The target is a bacterial secondary thiamine-phosphate synthase enzyme.

Target sequence: MIGGNHVDNYLHVLEVRTAGREQFVDITPGIIEFLAQSGVQEGVCLVYVPHTTAGVTINEGADPSVVDDILMQLDKLVPWSNGYRHTEGNSAAHIKSLLTGAEKTVPVTGGKLTLGTWQKIFFCEFDGPRRRKVIIKVLAGI

Starting minibinder sequence: PPPPRPRNRAEDDEVEAELEELARESRLARIALNHLRAIRRGRYASVETPRSYEANLRAIRDGSEEEVMSAIGSLFAQGNARAALRALRERLAR

Computed backbone of the complex, before any changes:
């Protein structure tokens, strides 16, 4: 049987609880733990955010001033208040979600993500606090 | 697996003060102080797992400076500031 049991074992839904309107949450540890449990040695890891007011990015996690600067600059580019027509009042969060994107793919070699020394995978909250989901799917044999 | 630890202001003030003292002579302590301040501002968090907790403690004790910087941030973000500070003091004492 091709892909049945192995495909089902290669998908994980990670819950992320965010604590403010905007927050970057380093989810790399959760992805690494799932990858280890999957047993996949070679392939790709898809990280997907099924939310229209959140996103995922890969950026520096070693110095948190980078996150501070990113959020400060995104607020300058996409102010929360700007005459938007969306009646829920969270257009800035939707736009920031568009700018960051809903997914990232990271190669897996030797059972590990091929991240650079400074890289972390961040869940990007733009309309919190919320309980959010991140879908992690590993595609083996690539 | 270690449980999540709630953050409290008095503990954070104490850890921050200790880091300010260490930062006078340690670049790694300066970076740790920057992490704690950023986390207290509410813009940065981290998911912690049992494997990440132990790996982060090992990284502070024995890792490269780059690994230490990342591990400190993760432990602080999950309320494990005292454990991170203890590991950092152990590293600096060698």
């Amino acid at each position: 049987m091709i892909g049945g049991n192995h495909v089902d074992n290669y998908l994980h839904v990670l819950e992320v609880r965010t604590a403010g309107r905007e927050q970057f949450v380093d989810i790399t540890p959760g992805i690494i733990e799932f990858l280890a449990q999957s047993g996949v040695q070679e392939g790709v890891c898809l990280v997907y955010v099924p939310h229209t007011t959140a996103g995922v990015t890969i950026n520096e996690g070693a110095d948190p001033s980078v996150v501070d600067d990113i959020l400060m600059q995104l607020d300058k580019l996409v102010p929360w208040s700007n005459g938007y027509r969306h009646t829920e009042g969270n257009s800035a969060a939707h736009i920031k979600s568009l700018l960051t994107g809903a997914e990232k793919t990271v190669p897996v070699t030797g059972g590990k993500l091929t991240l650079g020394t400074w890289q972390k995978i961040f869940f990007c909250e733009f309309d919190g606090p919320r309980r959010r989901k991140v879908i992690i799917k590993v595609l083996a044999g690539i | 697996p270690p449980p999540p630890r709630p953050r409290n202001r008095a503990e954070d003030d104490e850890v921050e003060a200790e880091l300010e003292e260490l930062a006078r002579e340690s670049r790694l302590a300066r970076i740790a102080l920057n992490h704690l301040r950023a986390i207290r501002r509410g813009r940065y968090a981290s998911v912690e797992t049992p494997r990440s907790y132990e790996a982060n403690l090992r990284a502070i004790r024995d890792g490269s400076e780059e690994e230490v910087m990342s591990a400190i941030g993760s432990l602080f973000a999950q309320g494990n500031a005292r454990a991170a500070l203890r590991a950092l003091r152990e590293r600096l004492a060698r």

All structures and binding effects described here are computed, not measured.

In trial 1, R43L is a predicted loss for binding relative to the starting design, which remains the template (the best design so far). Binder R43, in a loop, forms a backbone hydrogen bond with target F24 and rests against target L71. The variant cannot be placed reliably on the target, so its contacts are unknown. Leucine keeps the same backbone but lacks the positive charge, which may suit the nearby acidic target residues.

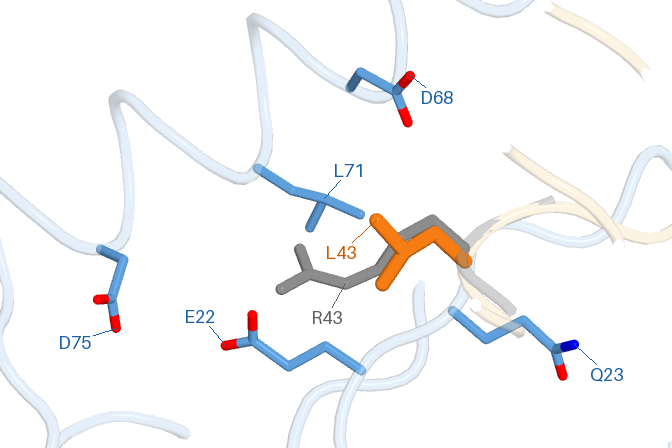
R43L near target E22, Q23, D68, L71 and D75, with the old side chain in gray, the new one in orange and target residues in blue. Throughout, dashed lines are the polar contacts of just the one model drawn; the discussion ignores those that don't recur across predictions.

In trial 2, the Y44D/E66D variant is severely impaired in predicted binding. Y44, on the binder's strand, hydrogen-bonds to the backbone of target G61 and lies against target P64, V67 and F122. E66, in binder helix 4, meets target T117 and W118. No dependable complex emerges. Exchanging an aromatic ring for a short carboxylate in a hydrophobic patch is a likely cause, although neither substitution is tested alone.

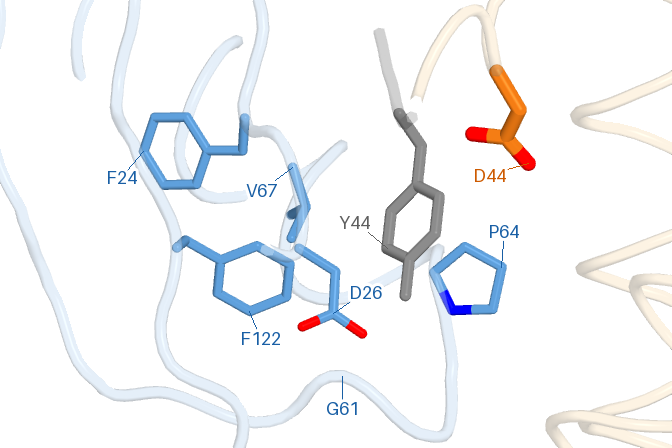
Y44D among target F24, D26, G61, P64, V67 and F122.

In trial 3, the computed consequence of S46N is greatly weakened binding. Binder strand residue S46 only grazes target V25, D26 and P29, and the variant's placement is uncertain. Such marginal contacts do not explain so large an effect.

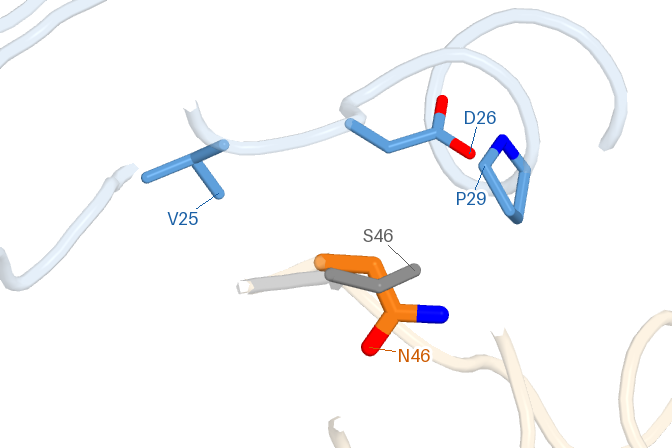
S46N beside target V25, D26 and P29.

In trial 4, R43E/A45M/E66Q sharply lowers modelled binding. Binder strand residue A45 pairs through its backbone with target F24 and D26, with its methyl group against target Q23 and V25. The variant has no well-defined bound position. Methionine may crowd the pairing, and glutamate at 43 may repel target D68, but neither effect can be separated from that of E66Q.

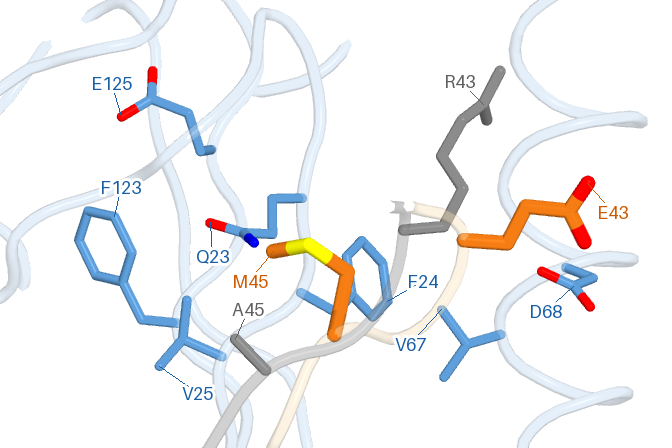
A45M and R43E, overlaid on the template's pose, with target Q23, F24, V25, V67, D68, F123 and E125.

Given S46T/T49Y/S74V in trial 5, the variant is expected to fall short of the template in binding. Binder loop residue T49 contacts target P29 and E33, whereas S46 and the helix 4 residue S74 only skim the target. All the replacements add bulk, which may fit poorly, but without a trustworthy model of the complex the cause stays open.

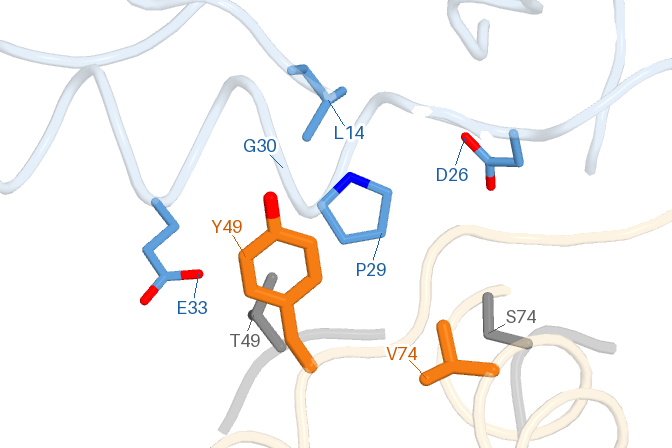
T49Y and S74V with target L14, D26, P29, G30 and E33.

In trial 6, S52E pushes predicted binding downward. S52, in binder helix 3, sits against target P29. The new contacts are unresolved, but a long, charged side chain is plausibly a poor partner for the nonpolar proline ring.

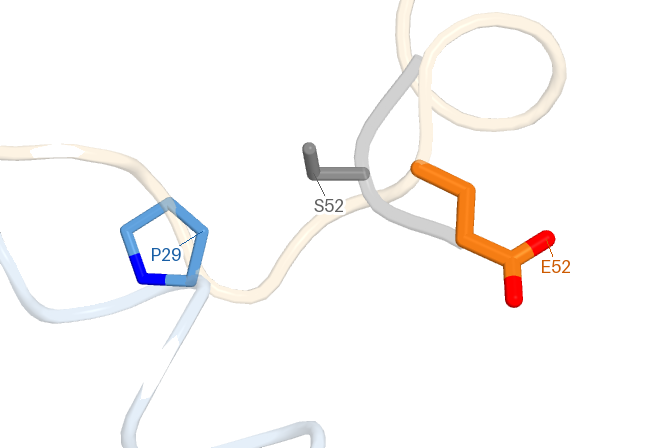
S52E, overlaid on the template's pose, beside target P29.

In trial 7, A45F is a large predicted loss for binding. Where binder A45 fits against target Q23 and V25, phenylalanine yields no convincing arrangement. This single substitution suggests that a bulky side chain keeps the binder's strand from pairing closely with the target's.

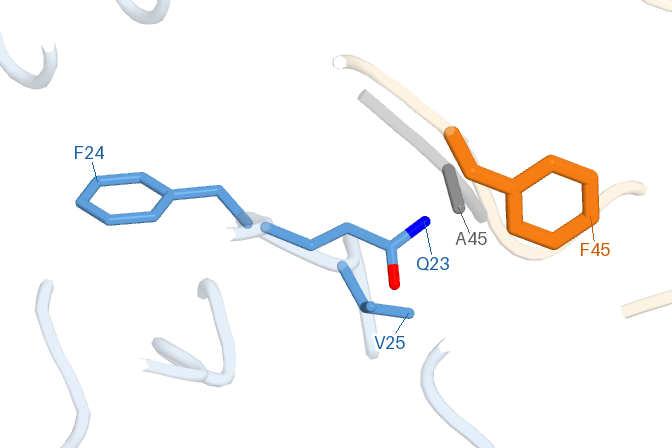
A45F against target Q23, F24 and V25.

In trial 8, modelled binding of the V47R variant is strongly impaired. Binder V47, just beyond the strand, extends the backbone pairing at target D26 and touches target I27. The variant cannot be positioned with confidence; arginine is probably too long and polar for this hydrophobic contact.

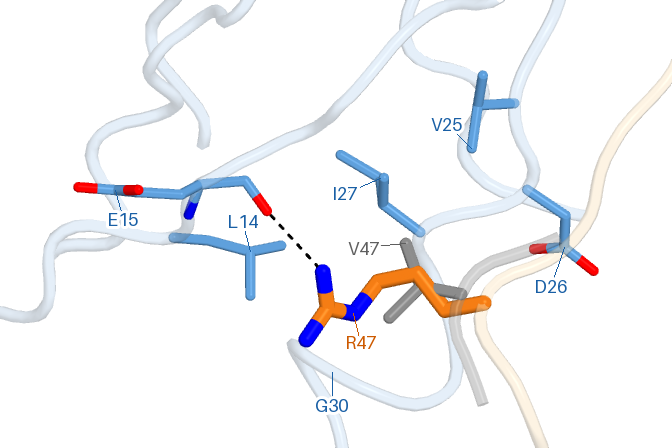
V47R with target L14, E15, V25, D26, I27 and G30.

In trial 9, the predicted consequence of A45G is strengthened binding. Glycine gives up the packing against target Q23 and V25 but keeps the backbone hydrogen bonds to target F24 and D26. Elsewhere, binder M69 gains contact with target A62, while binder S52 loses target P29. Removing even a methyl group may let the paired strands settle more comfortably. This variant becomes the template.

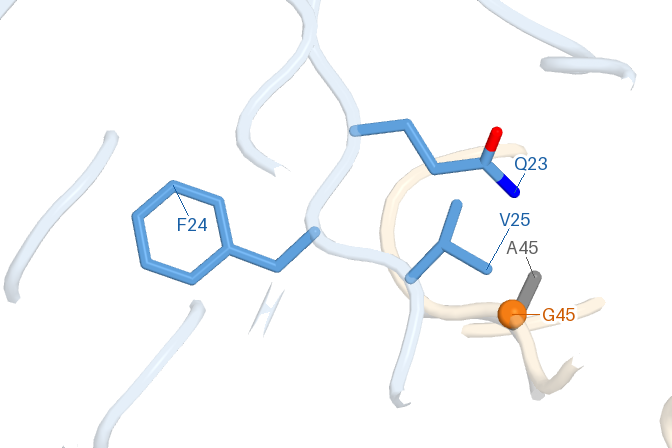
A45G against target Q23, F24 and V25.

In trial 10, G42S/Y44D/S46D greatly lowers computed binding. Binder G42 and S46 touch the target only lightly, whereas Y44 covers target P64, V67 and F122. No reliable bound structure results. Loss of the ring and the arrival of carboxylates near target D26 could both contribute.

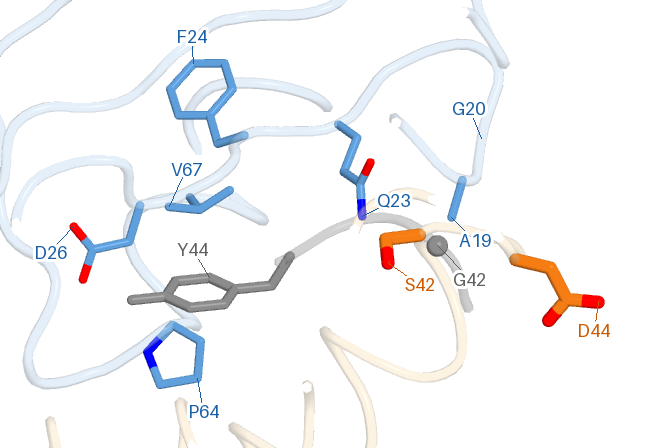
Y44D and G42S, overlaid on the template's pose, with target A19, G20, Q23, F24, D26, P64 and V67.

With H35Y/Y44E/G45Y in trial 11, the variant is expected to bind far less well than the template. The substitutions alter H35 in binder helix 2, which leans on target P64, remove the ring at 44 and put bulk at 45. The resulting geometry is uncertain, but the strand changes resemble earlier unfavorable ones.

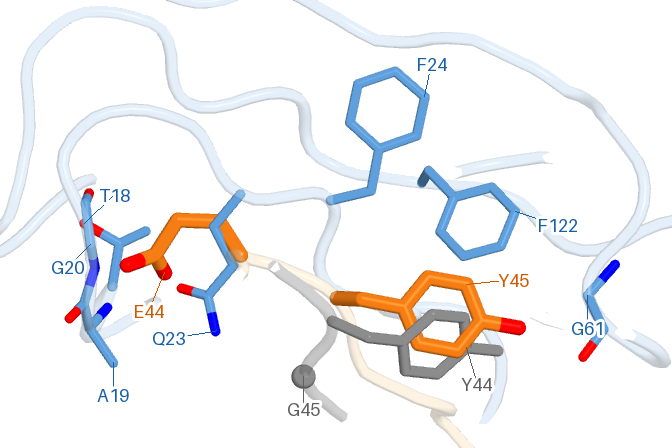
Y44E and G45Y, overlaid on the template's pose, with target T18, A19, G20, Q23, F24, G61 and F122.

In trial 12, G45R/F76L pushes modelled binding steeply downward. Binder G45 pairs with target F24 and D26, while F76 in binder helix 4 has no lasting target contact. The variant finds no clear placement. Crowding by arginine is the likelier explanation, though F76L could affect the binder's fold.

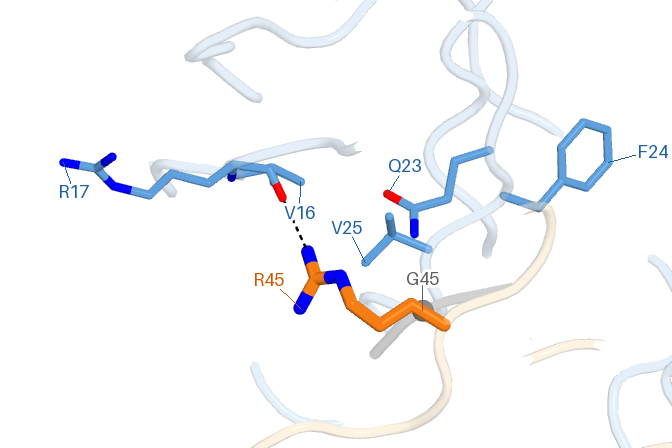
G45R with target V16, R17, Q23, F24 and V25.

In trial 13, I31V is predicted to be roughly binding-neutral. I31, in binder helix 2, brushes target A62, D63 and P64, and valine still brushes A62 and P64. Trimming so light a contact apparently matters little, and the template keeps I31.

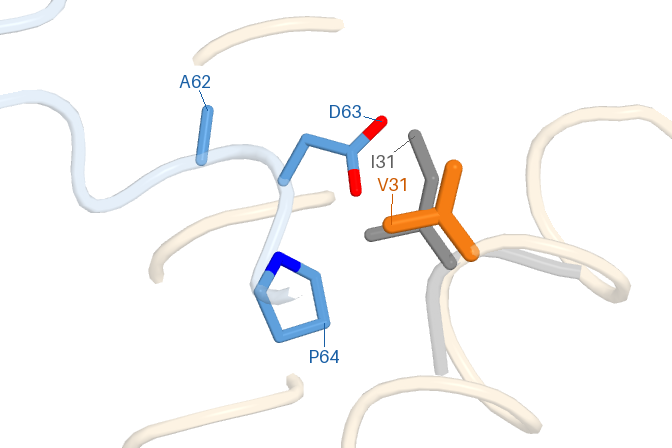
I31V near target A62, D63 and P64.

In trial 14, the R41F/V47L/E66D variant is heavily impaired in computed binding. Phenylalanine cannot form the salt bridge that R41, in binder helix 2, makes with target D68. Leucine reshapes the side chain facing target I27 and P29, and aspartate shortens the one facing target T117 and W118. The complex is poorly defined, and the loss cannot be assigned to any one substitution.

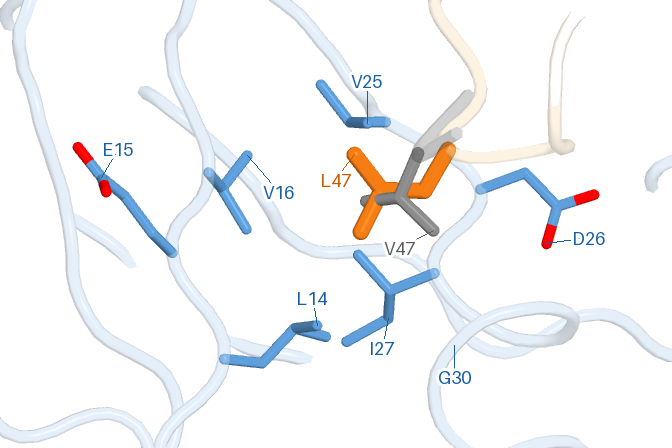
V47L with target L14, E15, V16, V25, D26, I27 and G30.

In trial 15, the modelled consequence of A10E/Q78N is much stronger binding. Neither position, in binder helices 1 and 4 respectively, contacts the target consistently before or after. Binder S52 regains target P29, while binder T49 loses that residue and binder S70 loses its hydrogen bond to target K120. These shifts do not account for the gain, which may arise indirectly through the binder's fold. Both substitutions enter the template.

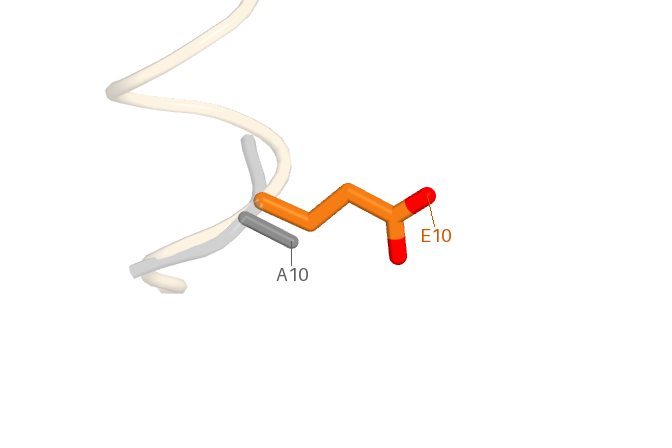
A10E, with no target residue close enough to be drawn.

In trial 16, E48Y/S52A/E65D raises predicted binding. Binder positions 48, in a loop, and 65, in helix 4, remain without persistent target contacts. A52 meets target P29 as serine did, and packing is restored between binder T49 and target P29 and between binder Y44 and target P64. Alanine favors helices and may better match the nonpolar proline, but its contribution is not isolated. All three substitutions are carried forward.

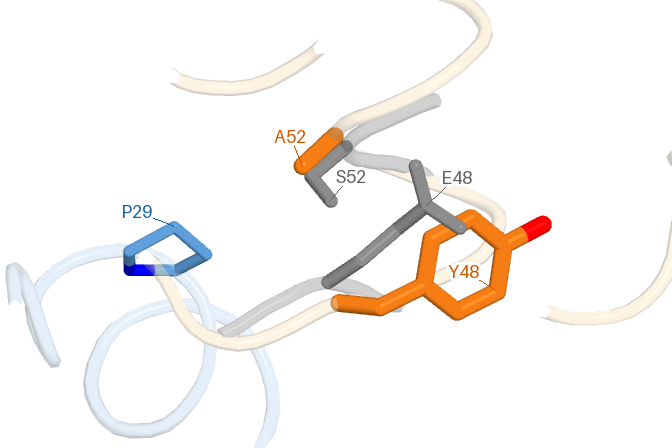
S52A and E48Y with target P29.

Given R43D in trial 17, the variant is expected to bind less well than the template. Aspartate keeps the backbone hydrogen bond to target F24 and the contact with target L71, but brings a negative charge close to target D68. Binder Y44 also loses its packing against target P64. Together with R43L, this suggests that arginine's positive charge is useful here, and R43 is retained.

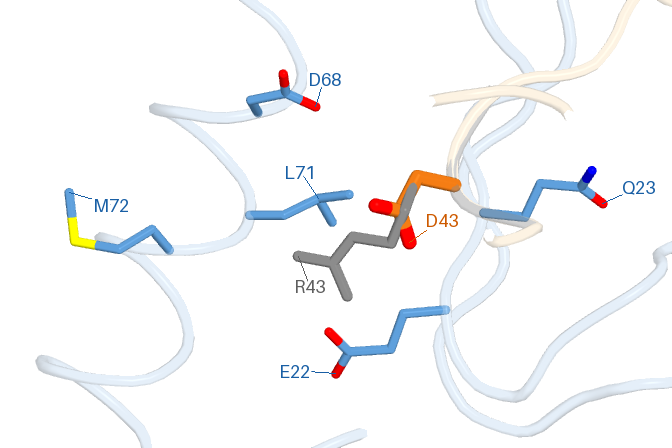
R43D near target E22, Q23, D68, L71 and M72.

In trial 18, S70L pushes computed binding upward. S70, in binder helix 4, makes only glancing contact with target G61, A62 and K120. Leucine packs against these residues and target W118, and a backbone hydrogen bond links it to K120. Binder A38 gains contact with target P64, while binder E66 loses target T117. The larger nonpolar side chain probably fills space that serine leaves empty. L70 joins the template.

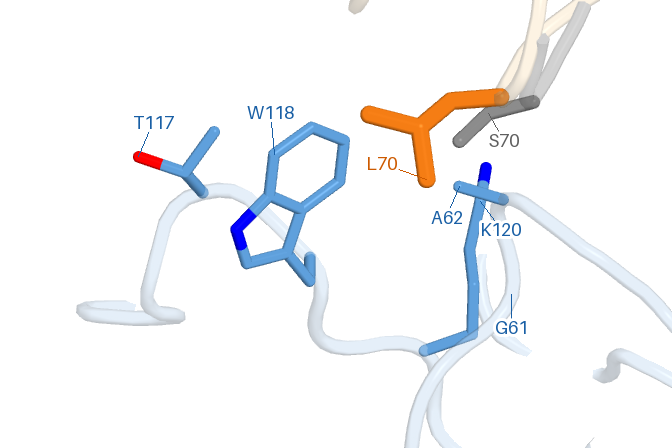
S70L among target G61, A62, T117, W118 and K120.

In trial 19, N34Q/G45H/L70D is a large loss for predicted binding. In binder helix 2, Q34 loses the contact that N34 makes with target P64. Binder H45 keeps the backbone pairing, hydrogen-bonds to target Q23 and packs against target Q23 and V25. Binder D70 retains target A62 and forms a salt bridge with target K120, but no longer covers G61 or W118. Helix 2 contacts rearrange, and binder V47 and T49 lose target P29 and E33, respectively. The new polar interactions seem not to offset the lost packing and altered fit, though the individual effects are unresolved. The template is unchanged.

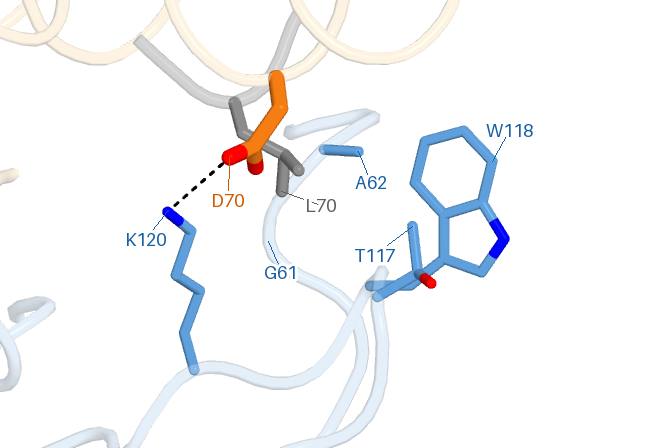
L70D among target G61, A62, T117, W118 and K120.

The best design is that of trial 18, which carries A10E/A45G/E48Y/S52A/E65D/S70L/Q78N. Its interface is modelled with confidence, and it is predicted to bind far better than the starting design.

Final sequence: PPPPRPRNREEDDEVEAELEELARESRLARIALNHLRAIRRGRYGSVYTPRAYEANLRAIRDGSDEEVMLAIGSLFANGNARAALRALRERLAR

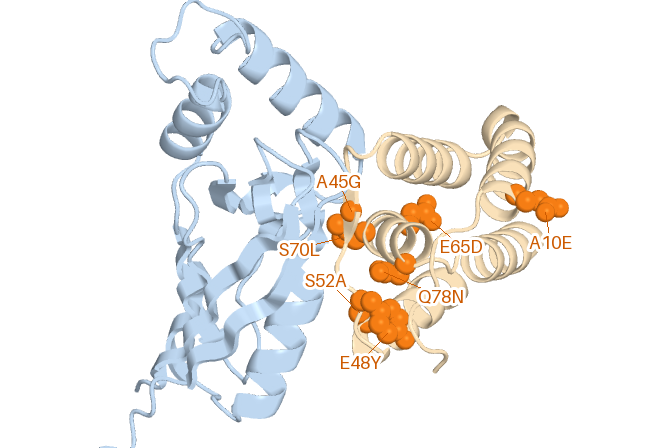
The whole final complex, with the target in pale blue, the binder in pale orange and side chains that differ from the start as orange spheres.

The predictions favor a binder whose residues 43 to 47 pair through their backbone with the target strand at F24 and D26. Within this binder segment they prefer a positive arginine at 43, an aromatic tyrosine at 44 against target P64, V67 and F122, glycine at 45, a small serine at 46, and a compact hydrophobic valine at 47 against target I27 and P29.

Around the strand, the favored contacts are largely packing. Binder N34, H35 and A38 surround target P64. Small side chains at binder 49 and 52 meet target P29, beside a salt bridge from binder R51 to target E33. Nonpolar M69 and L70 of the binder cover target A62 and W118, with leucine preferred over serine at 70. Away from the interface, A10E/Q78N is favored as a pair, for reasons the contacts do not reveal.

The predictions argue against bulk at binder position 45, leucine or aspartate at 43, asparagine at 46, arginine at 47 and glutamate at 52. Acidic residues at 44 and 70 also appear best avoided, although that evidence comes only from combined substitutions.